# A nanobody against a Pseudomonas VapC family toxin

The site posed a problem of mixed chemistry: methionine, proline and alanine lay among charged side chains and exposed backbone, across helices and loops. A binder had to cover nonpolar surface while satisfying the polar groups beside it. The target was a VapC family toxin from a Pseudomonas type II toxin-antitoxin system.

Target sequence: MKYLLDTHLLAWAMIDSPKLSNRARAIIMEPSNTLYFSVVSLWELAIKGRVDQVGISAAELREELLAAGYEELPIIAAHTLGVATLPPIHRDPFDRLLIATAASYMGGMTLLTHDATVAQYASTIVHV

Starting nanobody (VHH): EVQLVESGGGLVQAGGSLRLSCVASGITSSVRMFAWYRQPPGNERDWVATILKGDTAYADSVKGRFTVSRDNAKNTLYLQMNSLEPEDTATYYCWDKKAKIWGQGTLVTVSS

All structures were predicted and all outcomes computed from their interfaces; nothing was measured. Residues are numbered sequentially along each chain, not by an antibody scheme. Each round mutated the running best, initially the starting nanobody.

## Round 1: T50P

T50P, in CDR2, was strongly disfavored by the calculation. The binder's Thr50 had rested against target Met29 and hydrogen-bonded to its backbone. With proline, the nanobody could not be placed reliably. Proline lacks a hydroxyl and constrains the backbone, and either could have mattered.

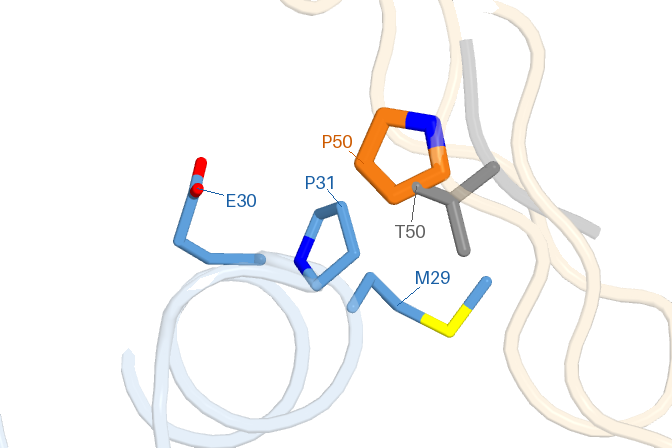
T50P laid onto the earlier design's pose, with the old side chain gray, the new one orange, and target Met29, Glu30 and Pro31 blue. In every panel, a dashed line is a polar contact in that particular model; the text counts only contacts that most of the models share.

## Round 2: K98Y

The CDR3 mutation K98Y scored far below the running best. Lys98 had lain along target Leu66 and Ala67, hydrogen-bonding to the Leu66 backbone. The variant's binding mode was uncertain; a rigid ring probably could not follow lysine's path to the helix.

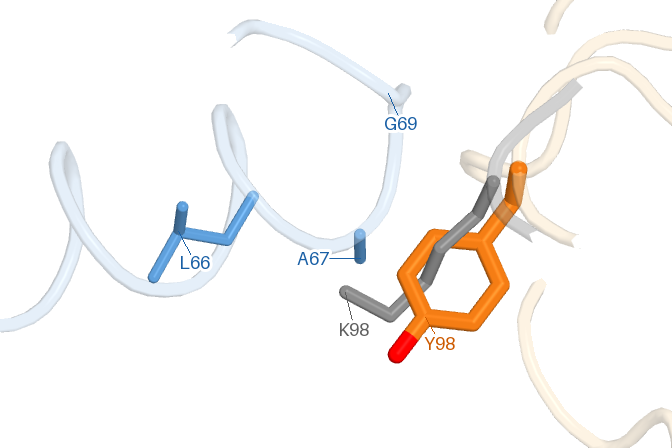
K98Y beside target Leu66, Ala67 and Gly69.

## Round 3: R32N and A57V

Together, R32N in CDR1 and A57V in CDR2 underperformed badly in silico. Arg32 had only grazed target Ala67, while Ala57 sat against target Met29. No dependable complex emerged. Valine may have crowded the methionine, but its effect could not be separated from the loss of arginine.

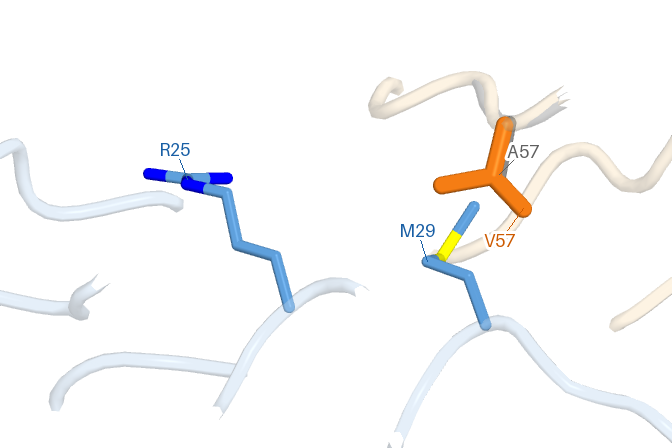
A57V laid onto the earlier design's pose, near target Arg25 and Met29.

## Round 4: D55S and A57F

By the model, the CDR2 pair D55S and A57F was far less likely to bind. Both original residues had touched target Met29, and Asp55 had formed a salt bridge with target Arg25. The variant found no clear orientation, leaving both the lost charge and the added bulk as possible causes.

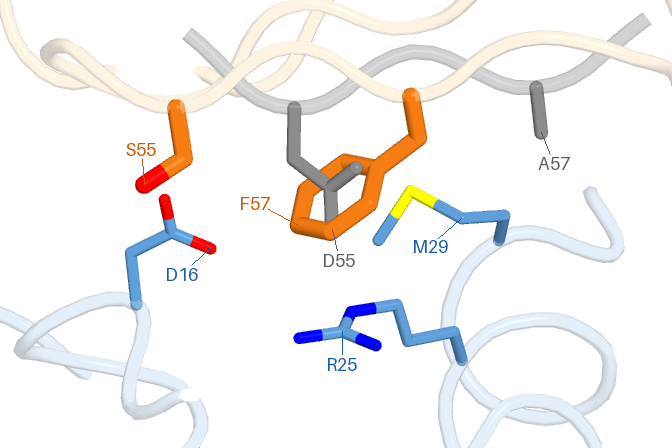
D55S and A57F with target Asp16, Arg25 and Met29.

## Round 5: D55T

D55T scored about level with the running best and was not kept. The binder's Asp55 had paired with target Arg25 but also sat near the like charge of target Asp16. Threonine hydrogen-bonded to Asp16 and lay against it, Arg25 and Met29. Relieved repulsion and a new hydrogen bond plausibly offset the lost salt bridge.

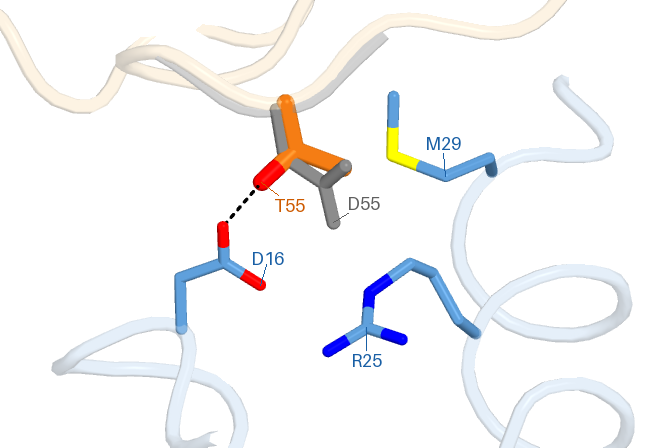
D55T among target Asp16, Arg25 and Met29.

## Round 6: L52I

The calculation heavily disfavored L52I in CDR2. Leu52 had leaned on target Met29, and its isomer gave no trustworthy placement. Hydrophobicity hardly changed, so shape was the likelier cause: isoleucine branches closer to the backbone.

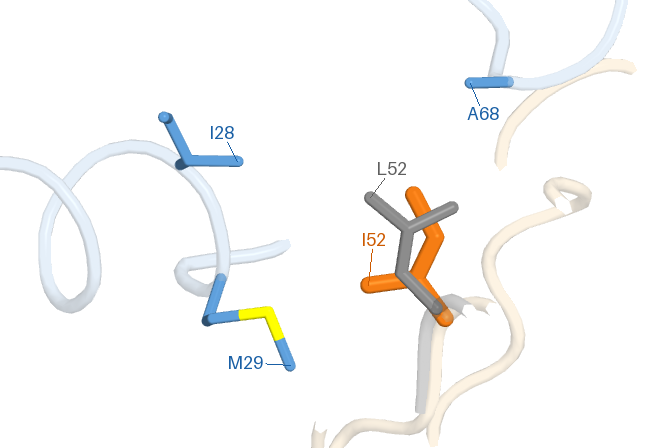
L52I near target Ile28, Met29 and Ala68.

## Round 7: T50V and K97Y

Combining T50V in CDR2 with K97Y in CDR3 gave a design that scored far below the running best. Thr50 had hydrogen-bonded to the target backbone at Met29, and Lys97 at Pro31 and Asn33. Valine keeps threonine's shape without its hydroxyl, and tyrosine removes lysine's flexible amine. Either loss might explain why the predicted complex became unreliable.

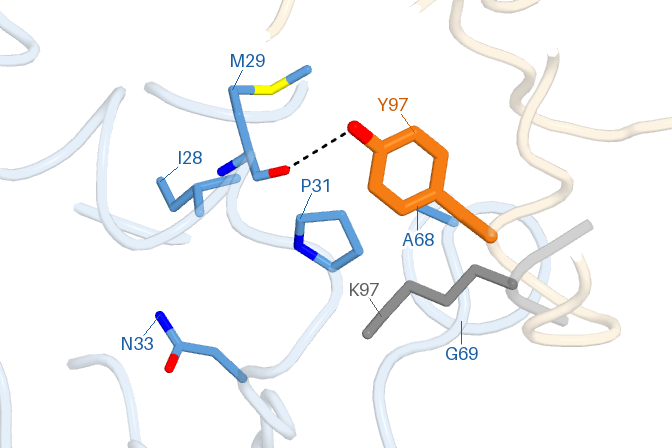
K97Y with target residues including Pro31 and Asn33.

## Round 8: I51V and L52I

The adjacent CDR2 mutations I51V and L52I greatly underperformed in silico. Ile51 had been at the fringe of target Met29 and Leu52 firmly against it; the variant had no settled position. L52I alone had been enough for a large drop, so little could be learned about I51V.

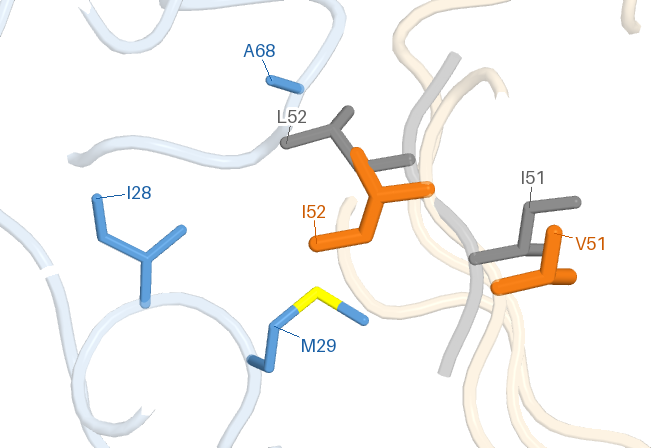
L52I and I51V beside target Ile28, Met29 and Ala68.

## Round 9: S30K and K98R

With S30K in CDR1 and K98R in CDR3, the nanobody was less likely to bind, by the model. Neither residue at position 30 engaged the target consistently. Arg98 still lay along target Leu66 and Ala67 but lacked lysine's backbone hydrogen bond, a plausible cause that this pair did not isolate.

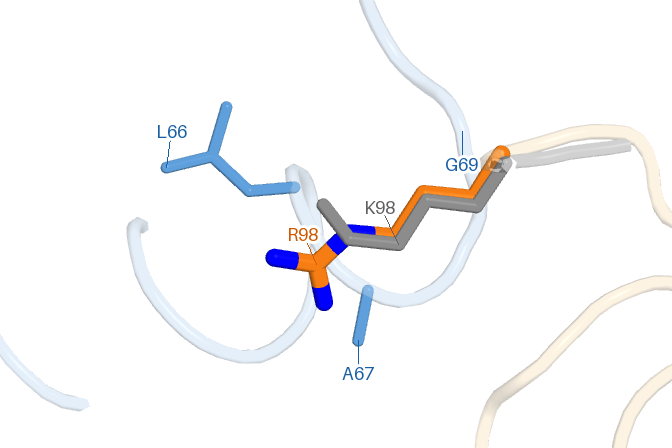
K98R next to target Leu66, Ala67 and Gly69.

## Round 10: K97P and K98D

K97P and K98D, both in CDR3, were sharply disfavored by the calculation. The lysines had hydrogen-bonded to the target backbone at Pro31, Asn33 and Leu66. Neither proline nor charged aspartate can donate such bonds from its side chain, which may be why no convincing complex was predicted.

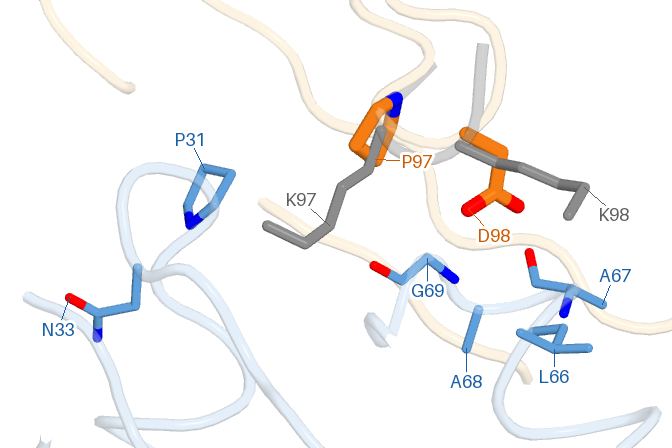
K97P and K98D laid onto the earlier design's pose, near target Pro31, Asn33, Leu66 and Ala67.

## Round 11: M33R and D55S

M33R in CDR1, made with D55S in CDR2, scored far below the running best. Met33 had made nonpolar contact with target Ile28, and Asp55 had paired with target Arg25. The variant's placement was doubtful. Burying arginine beside isoleucine could be costly, although the pair left that unproven.

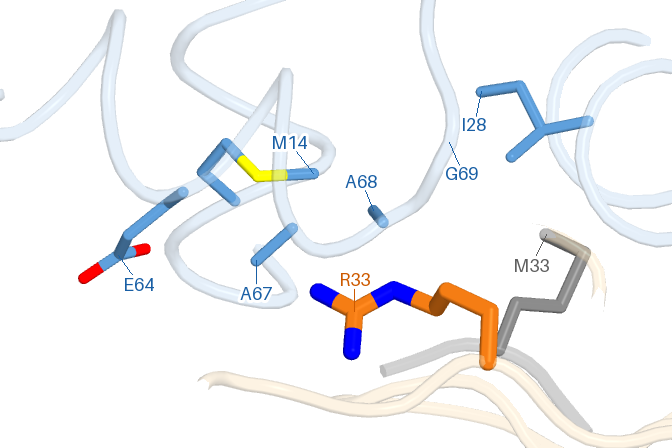
M33R laid onto the earlier design's pose, near target Met14, Ile28, Glu64 and Ala68.

## Round 12: V31Y

The calculation was about indifferent to V31Y in CDR1, and the starting design remained the running best. Val31 had touched target Glu64 and Ala67. Tyrosine stayed against Glu64 and hydrogen-bonded to it but gave up Ala67, apparently an even trade.

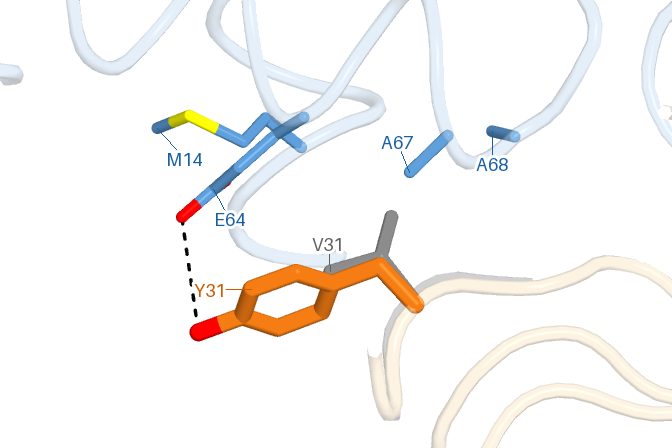
V31Y with target Met14, Glu64, Ala67 and Ala68.

## Round 13: L52F and A99D

L52F in CDR2 and A99D in CDR3 together outperformed the running best in silico, and both were carried forward. Where Leu52 had reached only target Met29, phenylalanine also covered Met14 and Ala68. Position 99 made no lasting contact before or after. A ring bridging these nonpolar helix residues was the likelier explanation, though an effect of the added charge was not excluded.

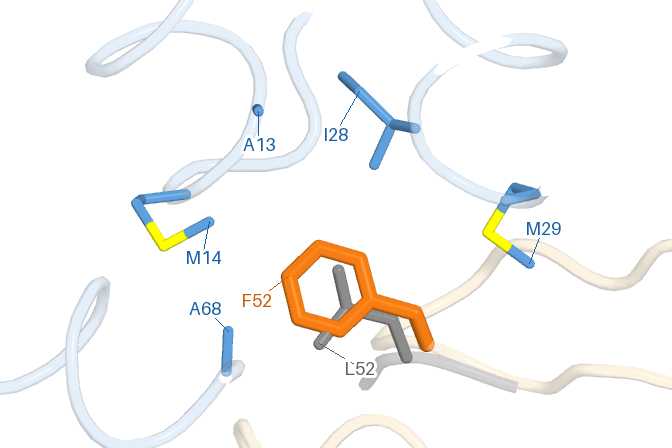
L52F among target residues including Met14, Met29 and Ala68.

## Round 14: T50W

T50W left the nanobody far less likely to bind, by the model. Threonine's fit against target Met29 and bond to its backbone gave way to an ill-defined complex. With the proline and valine variants, this suggested a need for a small side chain bearing a hydroxyl.

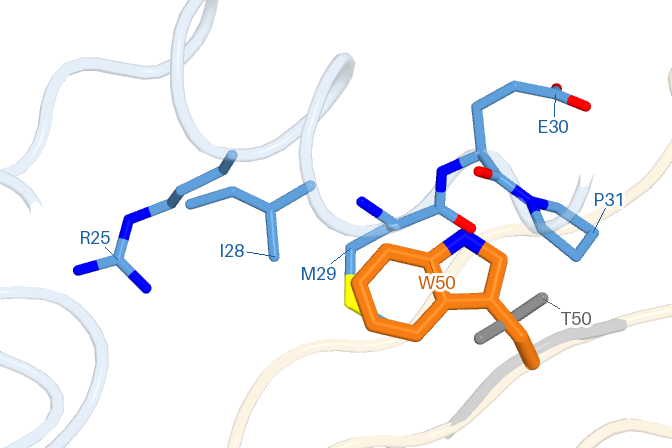
T50W laid onto the earlier design's pose, near target Ile28, Met29 and Pro31.

## Round 15: V31H and G54S

The calculation favored V31H in CDR1 with G54S in CDR2, and this design became the running best. His31 lay against target Glu64 and added a hydrogen bond that valine could not make. Ser54 hydrogen-bonded to target Asp16, which glycine had merely brushed. Both offered donors to acidic groups, but their shares were unresolved; tyrosine's bond to Glu64 had earlier brought no net gain.

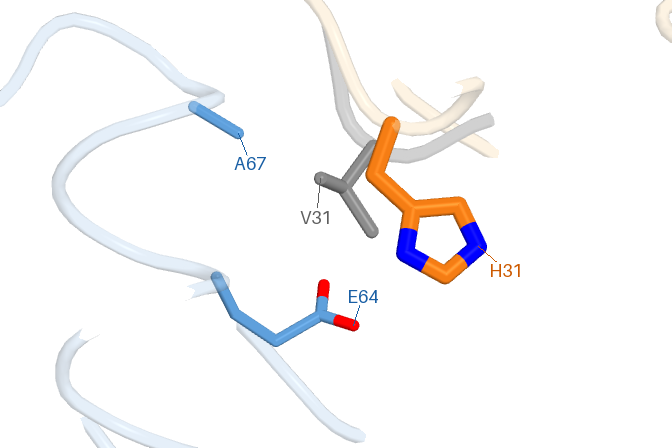
V31H beside target Glu64 and Ala67.

## Round 16: D55S

On its own, D55S scored much like the running best and was not adopted. Serine replaced the salt bridge to target Arg25 with hydrogen bonds to Arg25 and Asp16, removed the like-charge pairing and stayed against Met29. This cast suspicion on A57F and M33R in rounds 4 and 11, although those were made on an earlier design.

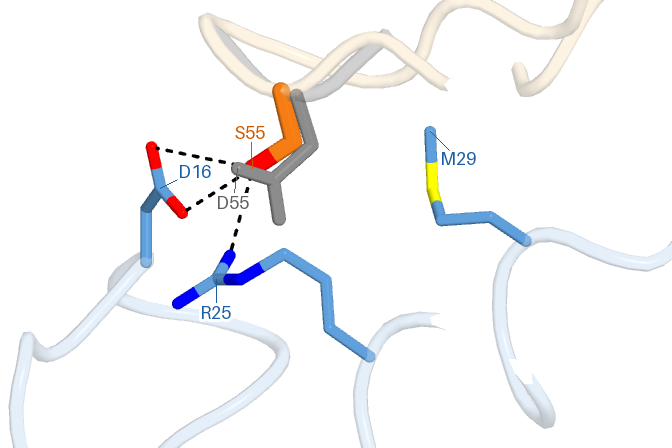
D55S with target Asp16, Arg25 and Met29.

## Round 17: K53L

K53L in CDR2 scored above the running best and was kept. Lys53 had hydrogen-bonded to the backbone of target Met14 and formed a salt bridge with Glu64, whereas leucine only skimmed target Ala13, Met14 and Asp16. The gains appeared at the binder's His31, which now lay against Met14, hydrogen-bonded to its backbone and made a backbone-to-backbone bond with target Ala68. Removing lysine may have let CDR1 settle closer.

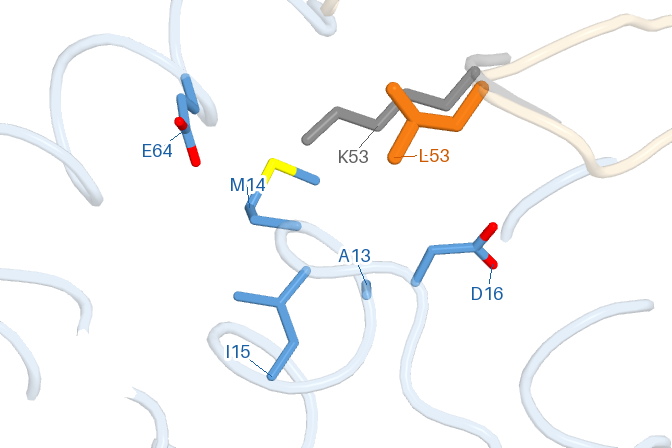
K53L near target Ala13, Met14, Asp16 and Glu64.

## Round 18: F52L and K98R

F52L with K98R underperformed by a wide margin in silico, and neither was kept. Leu52 held target Met29 but lost Met14 and Ala68, while Arg98 held target Ala67 but lost the bond to the Leu66 backbone. Elsewhere, binder Met33 regained target Ile28, and binder Tyr37 left target Pro31. The result agreed with rounds 9 and 13 without isolating either mutation.

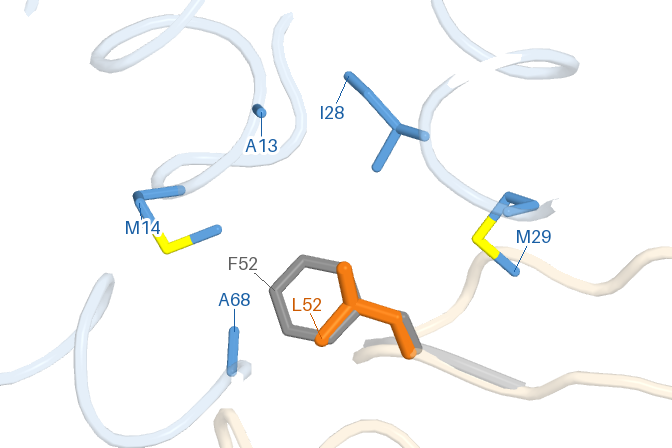
F52L among target residues including Met14, Met29 and Ala68.

## The resulting design

The overall best came from round 17. It carried V31H, L52F, K53L, G54S and A99D, scored far above the start and had a confidently predicted interface.

Final sequence: EVQLVESGGGLVQAGGSLRLSCVASGITSSHRMFAWYRQPPGNERDWVATIFLSDTAYADSVKGRFTVSRDNAKNTLYLQMNSLEPEDTATYYCWDKKDKIWGQGTLVTVSS

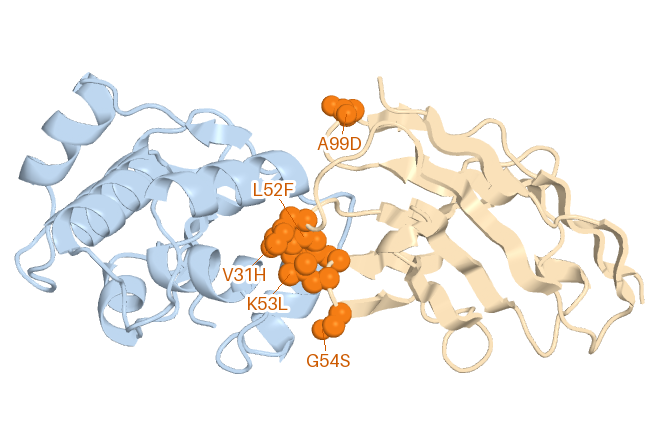
The whole final complex, with the target pale blue, the binder pale orange and side chains that differ from the start as orange spheres.

## What this target wants from a binder

The predictions favored close cover of target Met29 by CDR2: a small hydroxyl-bearing threonine at 50, a phenylalanine at 52 that also reached target Met14 and Ala68, and probably a small residue at 57. The binder's Tyr37, Trp47 and Trp95 set aromatic rings against target Pro31, though none was varied.

Around that center, the predictions favored hydrogen-bond donors. Binder Lys97 and Lys98 reached exposed target backbone, His31 bonded to the backbone of target Met14, and Ser54 to target Asp16. The untested Lys100 paired with target Glu71. Position 55 tolerated aspartate, serine or threonine, and at 53 leucine was preferred despite lysine's salt bridge.

The changes to avoid, by the model, were proline or great bulk at 50, isoleucine at 52 and tyrosine at 98. Paired mutations also argued, less directly, against replacing Lys97, enlarging Ala57, or placing arginine at 33 or 98.